Editing a minibinder against Helicobacter pylori MinC

The target was the probable septum site-determining protein MinC from Helicobacter pylori: MLKTNQKNVHAFEIEKQEPEAVMEFLEKNHALLQYFLIIFKYDIEPEVKAILRKHQLLFLETNRALNGRHIKTMSLKEETDHPKPNHSKTEPKTTIYERHIRSGEEIYSANHLIFLGNIHNGAKIISEGCVSVYGVCEGAIVCFGECLILKEVKSAQIVFQNQILSLKEVERLLVNKNIKIITKNDDILDIKEVL

The starting design was a helical minibinder of 79 residues: STEAERNRARVRGYLRQIQGLDQQMQVKMAKTDSPDLKKQYSLFKKSFDENRQAFENGEYVAELDLQLLVSHAQNVLAQ

Computed backbone of the complex, before any changes:
């Protein structure tokens, strides 16, 4: 008689990283990791496999996307009050912040970032992807992505694709509350205003 | 800011998030009789306290360790 069961498992996915860092992580955290299936999104080194087997950790290696119950929408991520950070070198995902970013917060992300709230003075946003701010931007923005979208701006600290915006360029952002789209073509900054 | 300052800011943000999750788990632990769930919380708490102490001492804290703590806390709260 054949018995079958459908099981749900908690997975912890690890993108490609230095093997020494992974080995240290596994040695440090093996007790907690007993509660997970560990998914390596790459072929891991034999030394890493040895540690996994030493601690009898459940793991698999796959570069395939796992099917889930994702709603088929644009690549925008489901909102939370506390967006999940991207800990991998995969293609950028989109993180949506539905809250204000407080003074003293520093956000670094490999993802495209969408801020629905305000970026307060003393906050700093650093993204390797595109950044969109629909609240009031008083904080610093460092955007390495292809596109930076701002609405109401009160801060002068904007860096786009390794170019610090000049005083004149910043003044163009400060003049109104219209949506402004910043891009760069052939090393030339372009600012388009949506009327 | 430097890359080290950016890393410390990210780690501080994670620790703040995990502190909030810890508070929620403490409420859940007061309501549960499950020995396994209490064991899971104990493992979480030990690791969280160690990483927080390391951070307060100015030592390097790996983001992957903190990401695991967030995932583990969410699993405990979902049970």
């Amino acid at each position: 008689m054949l018995k079958t069961n459908q099981k749900n498992v908690h997975a912890f996915e690890i993108e490609k990283q230095e093997p020494e860092a992974v080995m240290e992580f596994l040695e440090k955290n093996h007790a907690l990791l007993q509660y997970f299936l560990i998914i390596f999104k790459y072929d891991i080194e034999p030394e890493v496999k040895a540690i996994l087997r030493k601690h009898q950790l459940l793991f698999l290696e796959t570069n395939r996307a796992l099917n889930g119950r994702h709603i088929k929408t644009m690549s925008l991520k489901e909102e939370t009050d506390h967006p999940k950070p991207n800990h991998s070198k995969t293609e950028p995902k989109t993180t949506i912040y539905e809250r204000h970013i407080r003074s003293g917060e520093e956000i670094y992300s490999a993802n495209h970032l969408i801020f629905l709230g305000n970026i307060h003075n003393g906050a700093k946003i650093i993204s390797e992807g595109c950044v969109s701010v629909y609240g009031v931007c008083e904080g610093a923005i460092v955007c390495f992505g292809e596109c930076l979208i701002l609405k109401e701006v009160k801060s002068a600290q904007i860096v786009f694709q390794n170019q610090i915006l000049s005083l004149k360029e910043v003044e163009r952002l400060l003049v109104n509350k219209n949506i402004k789209i910043i891009t760069k073509n052939d090393d030339i900054l372009d600012i388009k205003e949506v009327l | 800011s430097t890359e080290a300052e950016r890393n410390r800011a990210r780690v501080r943000g994670y620790l703040r998030q995990i502190q909030g999750l810890d508070q929620q788990m403490q409420v859940k632990m007061a309501k549960t009789d499950s020995p396994d769930l209490k064991k899971q919380y104990s493992l979480f708490k030990k690791s969280f306290d160690e990483n927080r102490q390391a951070f307060e001492n100015g030592e390097y804290v790996a983001e992957l360790d903190l990401q695991l703590l967030v995932s583990h806390a969410q699993n405990v709260l979902a049970q």

The site on MinC combined a strand bearing Phe12 with a helical stretch bearing Phe25, Leu32, Leu33 and Tyr35, followed by Phe36 in a loop. This largely hydrophobic surface was bordered by the polar His10, Lys28 and Asn29. Every structure and binding outcome here came from computation rather than experiment.

The binder's third helix supplied most of the starting interface. Its Leu68 lay among the target's Phe12, Phe25, Asn29, Leu32, Leu33 and Phe36, flanked by binder residues Leu64, Gln67, Ser71 and His72. Binder Asp65 formed a salt bridge with target Lys28 and a hydrogen bond with Asn29, while binder Asn75 hydrogen-bonded to target His10. From the second helix, Gln40 and Leu43 rested against target Tyr35, and Asn51 hydrogen-bonded to target Lys28.

Gly20→Ala, Gln24→Arg and Gln74→Lys, when placed in the starting design, left predicted binding about where it was. None of these binder positions held a steady contact before or after. The binder shifted, gaining contacts near its N-terminus while its Ser71 and Asn75 lost their packing on target Phe12 and Phe36, respectively. The start remained the running best.

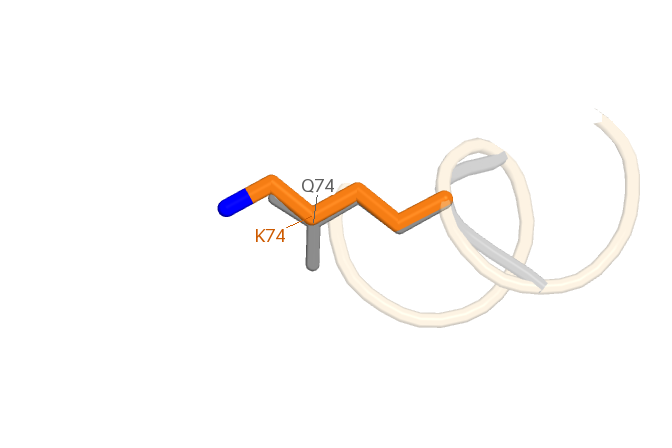
Gln74→Lys, with the old side chain in gray and the new in orange; target residues, otherwise blue, were too distant to draw. Here and below, any dashes link polar atoms that lie close in one sampled model; some don't hold up in repeat predictions, and the text doesn't count them.

Glu5→Asn, His72→Glu and Asn75→Gln together disfavored predicted binding. Binder His72 had touched target Leu32, Tyr35 and Phe36, but glutamate missed Tyr35. Binder Gln75 still lay against target His10, without the old hydrogen bond or the Phe36 contact, and binder Asn51 lost its bond to Lys28. Position 5 stayed clear of the target. A carboxylate is costly to strip of water and may have suited this greasy patch poorly, although its effect was not isolated. The edits were dropped.

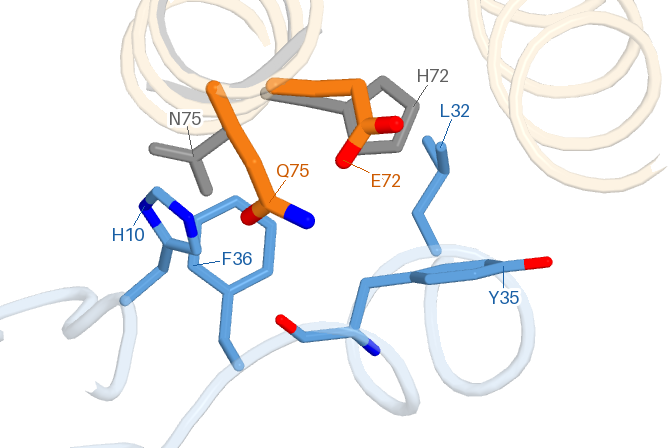
His72→Glu and Asn75→Gln beside target His10, Leu32, Tyr35 and Phe36.

Under Tyr14→Leu and Leu64→Met, the computed affinity hardly moved. Binder position 14 made no lasting contact. The longer methionine kept leucine's contacts with target Phe12 and Phe25 and also reached Ile14 and Gln17, but binder Gln67 and Ser71 slipped off Phe12. Gains and losses may have cancelled, and neither edit was kept.

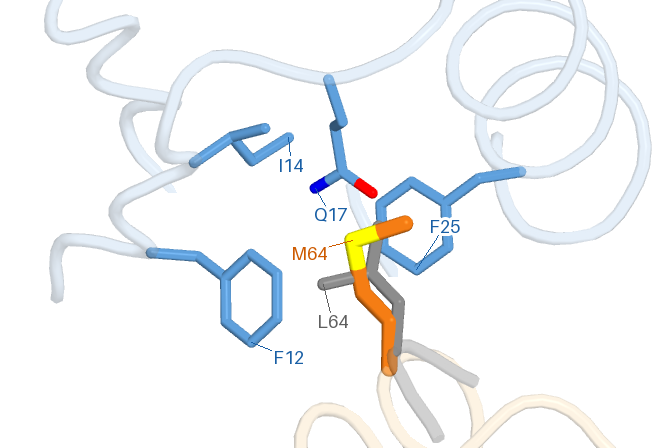
Leu64→Met beside target Phe12, Ile14, Gln17 and Phe25.

With Arg16→Asn and Leu68→Met, recognition of the target was predicted to continue essentially unaltered. Binder position 16 stayed off the interface, and Met68 touched the same target residues as leucine had. This hydrophobic seat apparently accepted either a branched or a flexible side chain of similar size. The starting design stood.

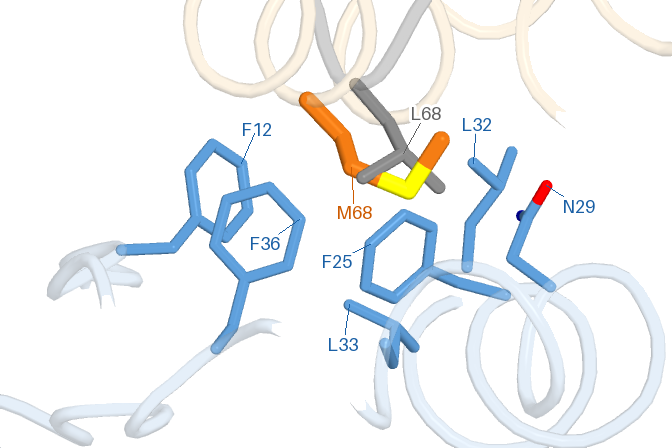
Leu68→Met among target Phe12, Phe25, Asn29, Leu32, Leu33 and Phe36.

The binder bearing Ser1→Gly and Arg10→Val was modelled to engage the target about as tightly as the running best did. Where serine had no steady partner, Gly1 made backbone hydrogen bonds to target Ser88 and Thr90, while Val10 gave up arginine's contact with target Tyr108. These contacts lay outside the main site and may have counted for little. The edits were set aside.

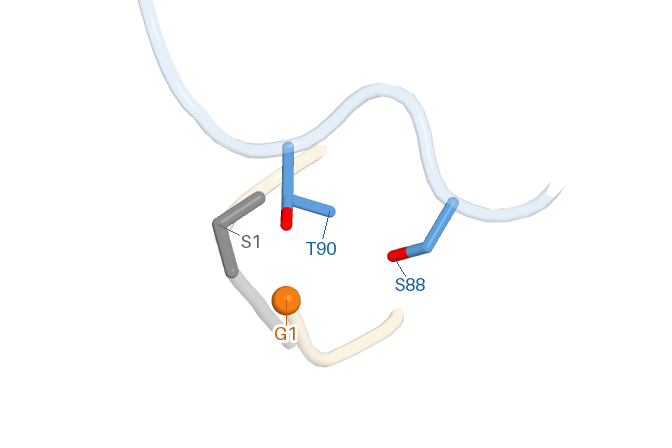
Ser1→Gly beside target Ser88 and Thr90.

Gln24→Arg and His72→Phe, when placed in the running best, produced a large favorable shift in predicted binding. Binder position 24 had no steady contact in either form. Phe72 met target Leu32, Tyr35 and Phe36, just as histidine had, so the difference may have been chemical: phenylalanine offers a flat ring without polar nitrogens that need partners when buried. Arg24 had already appeared in a neutral design, which pointed toward Phe72 without isolating it. The gain came even though binder Leu43 left target Leu32 and binder Asn75 left Phe36. This design became the running best.

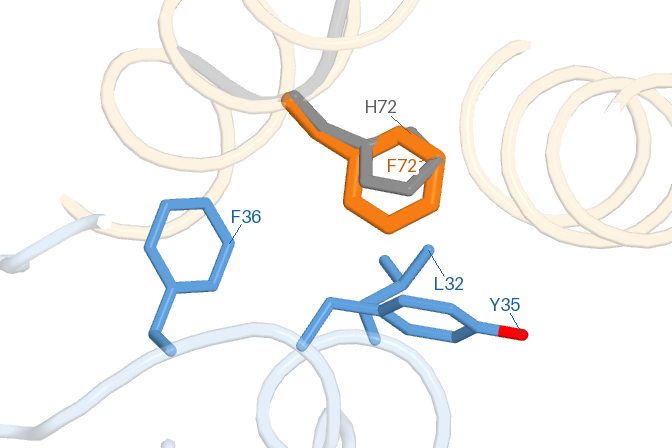
His72→Phe beside target Leu32, Tyr35 and Phe36.

Ala4→Glu and Pro35→Glu, in the binder's first and second helices, had a neutral influence on computed binding. Neither the old residues nor the glutamates held on to the target, so the added charges presumably found nothing to pair with. They were not carried forward.

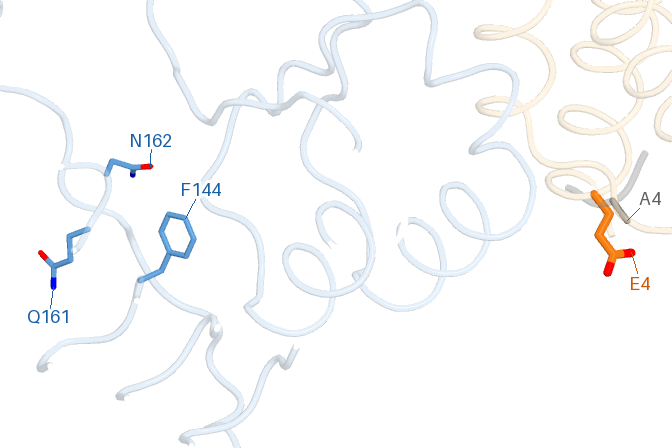
Ala4→Glu with target Phe144, Gln161 and Asn162.

Under Asn7→Tyr, Asn57→Gln and Gln74→Tyr, the predicted affinity moved downward. Binder positions 7 and 57 remained without partners, whereas Tyr74 gained a contact with target Ile71 that glutamine had lacked. The binder also shifted, bringing its first helix against target Phe144 and Gln157. These added contacts did not explain the decline, and the edits were discarded.

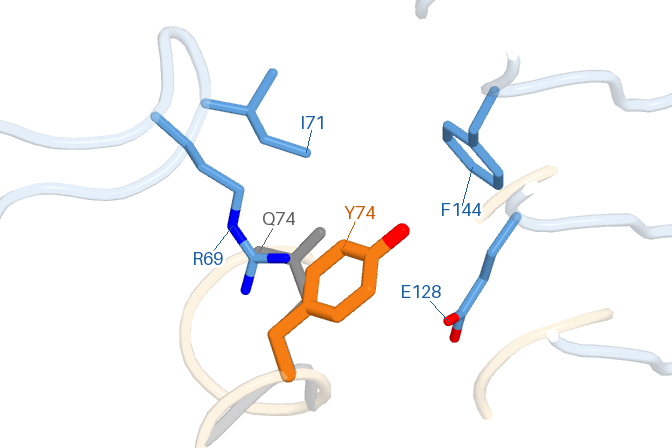
Gln74→Tyr with target Arg69, Ile71, Glu128 and Phe144.

With Ala4→Ser, Gln40→Met and Glu56→Leu, recognition was expected to continue much as before. Of these binder positions, only 40 touched the target, lying against Tyr35 as either glutamine or methionine. Both can lay a slender chain along an aromatic ring, which may be why removing the amide brought no evident benefit. The running best was unchanged.

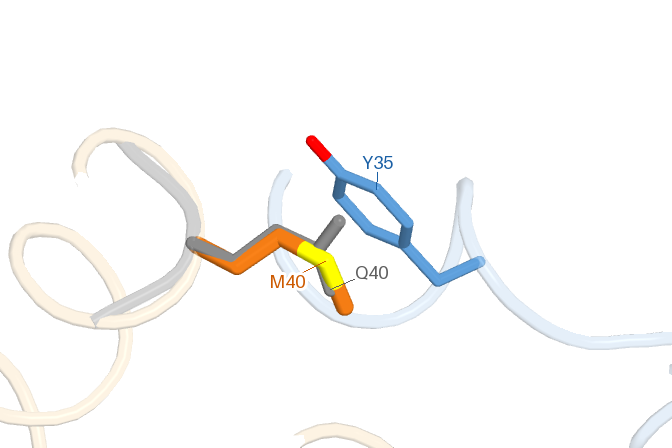
Gln40→Met beside target Tyr35.

The binder bearing Asn7→His and Arg8→Lys was predicted to hold the target about as tightly as the running best did. Neither first-helix position made a steady contact before or after, and lysine preserved the positive charge. New contacts from elsewhere on that helix to target Ser88, Lys89 and Thr90 brought no apparent advantage, and the design was not retained.

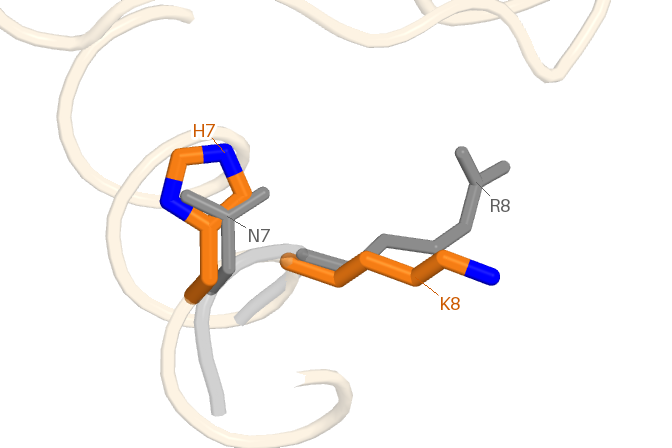
Asn7→His and Arg8→Lys, with no target residue near enough to draw.

Asn7→His, Met25→Gln and Gln74→Lys, when placed in the running best, shifted predicted binding favorably. The binder settled differently, but none of these positions touched the target consistently in either form, so the contacts left the gain unexplained. His7 and Lys74 had each appeared in neutral designs, though alongside other edits, so Gln25 could not be given sole credit. All three passed into the new running best.

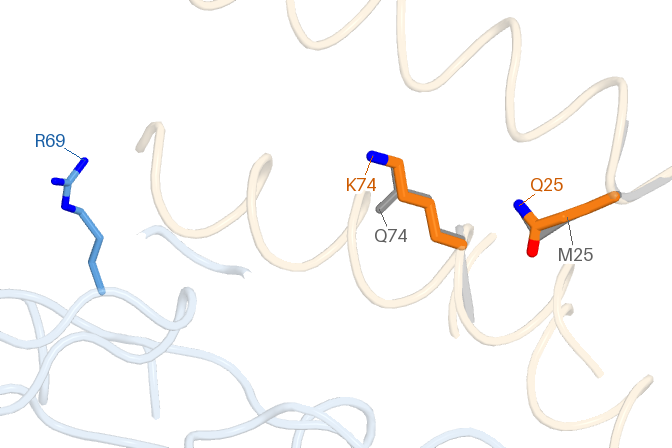
Met25→Gln and Gln74→Lys with target Arg69.

Phe72→Ile and Asn75→Tyr, within the binding region of the third helix, strongly disfavored modelled binding. Ile72 kept target Leu32 and Phe36 but lost Tyr35, and the bulky Tyr75 leaned on target His10 without asparagine's hydrogen bond. Binder Asn51 also lost its bond to target Lys28. The same losses had accompanied Glu72 and Gln75, suggesting that position 72 needed the reach of a ring as well as hydrophobicity. Position 75 changed both times, however, and could have shared the blame. Neither edit was kept.

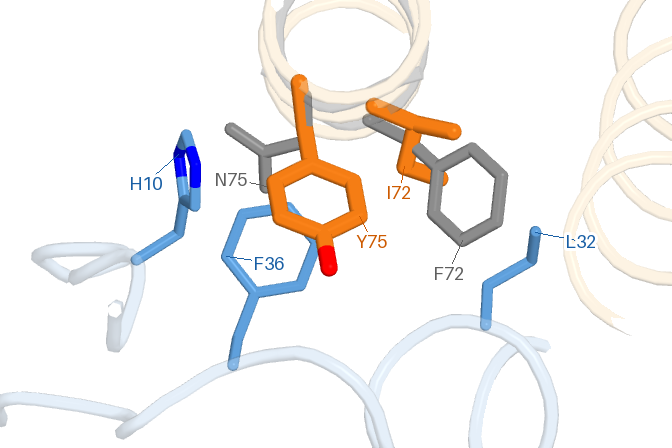
Phe72→Ile and Asn75→Tyr beside target His10, Leu32 and Phe36.

Under Asp36→Ser and Phe44→Trp, both in the binder's second helix, the computed affinity edged slightly upward. Asp36 had only grazed target Tyr35, and serine made no steady contact. Trp44 brushed target Leu32 as lightly as phenylalanine had. Such marginal contacts offered no clear reason for the small gain, but the design became the running best.

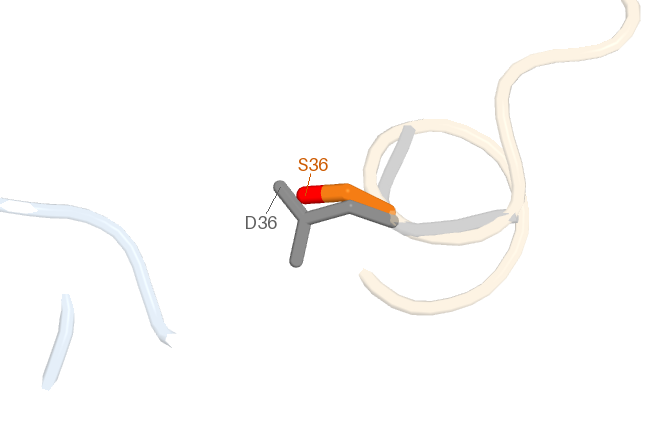
Asp36→Ser, with no target residue near enough to draw.

With Ile18→Leu, Gln26→Lys and Ser71→Ala, recognition was predicted to deteriorate sharply. Binder positions 18 and 26 stayed off the interface, and Ala71 touched target Phe12 and Phe36 as serine had. Binder Leu64 lost a contact it had by then acquired with target Ile14, a modest change for so large a fall. The missing hydroxyl or altered packing within the binder might have mattered, but the contacts did not settle the cause. The edits were rejected.

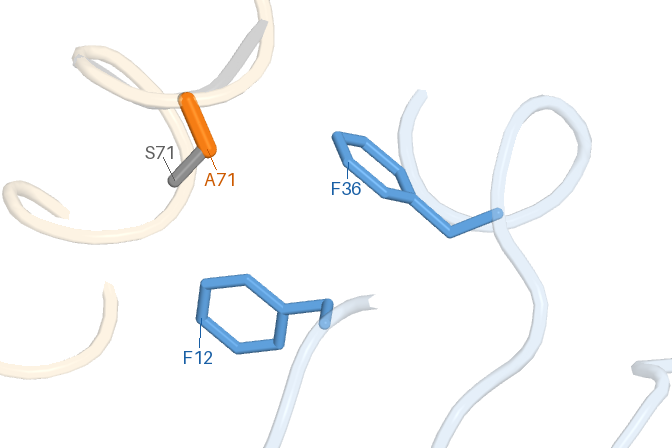
Ser71→Ala beside target Phe12 and Phe36.

The best design overall carried Asn7→His, Gln24→Arg, Met25→Gln, Asp36→Ser, Phe44→Trp, His72→Phe and Gln74→Lys, and was predicted to bind far better than the start, with a confidently modelled interface. Its sequence was: STEAERHRARVRGYLRQIQGLDQRQQVKMAKTDSPSLKKQYSLWKKSFDENRQAFENGEYVAELDLQLLVSFAKNVLAQ

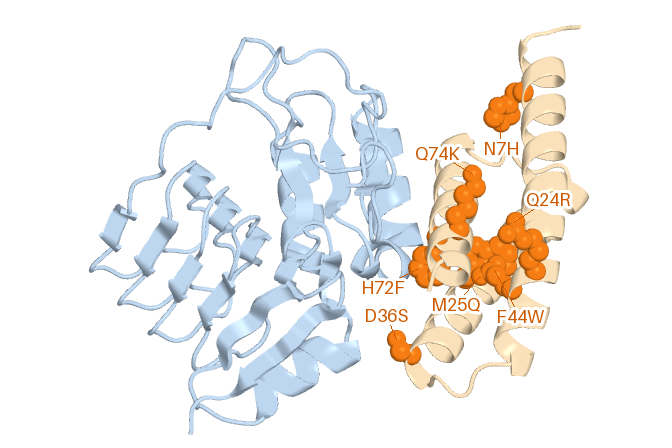
The final complex, with the target in pale blue, the binder in pale orange and the side chains that differ from the start as orange spheres.

Against this target, the predictions favored a helix that laid nonpolar side chains across the patch formed by Phe12, Phe25, Leu32 and Phe36. Leucine served at binder positions 64 and 68, where designs with methionine did no better. At position 72 they favored a nonpolar aromatic ring that reached target Tyr35 as well as Leu32 and Phe36. Around that core, the best binder kept polar residues: Asp65 and Asn51 for target Lys28, Gln40 for Tyr35, Gln67 and the small Ser71 for Phe12, and Asn75 for His10, although that last contact ended as packing alone.

The predictions argued against glutamate or isoleucine at binder position 72 combined with a larger residue at 75, and against the sets of edits containing Ala71 or Tyr74. Extra contacts between the first helix and distant parts of MinC were no reliable sign of better predicted binding.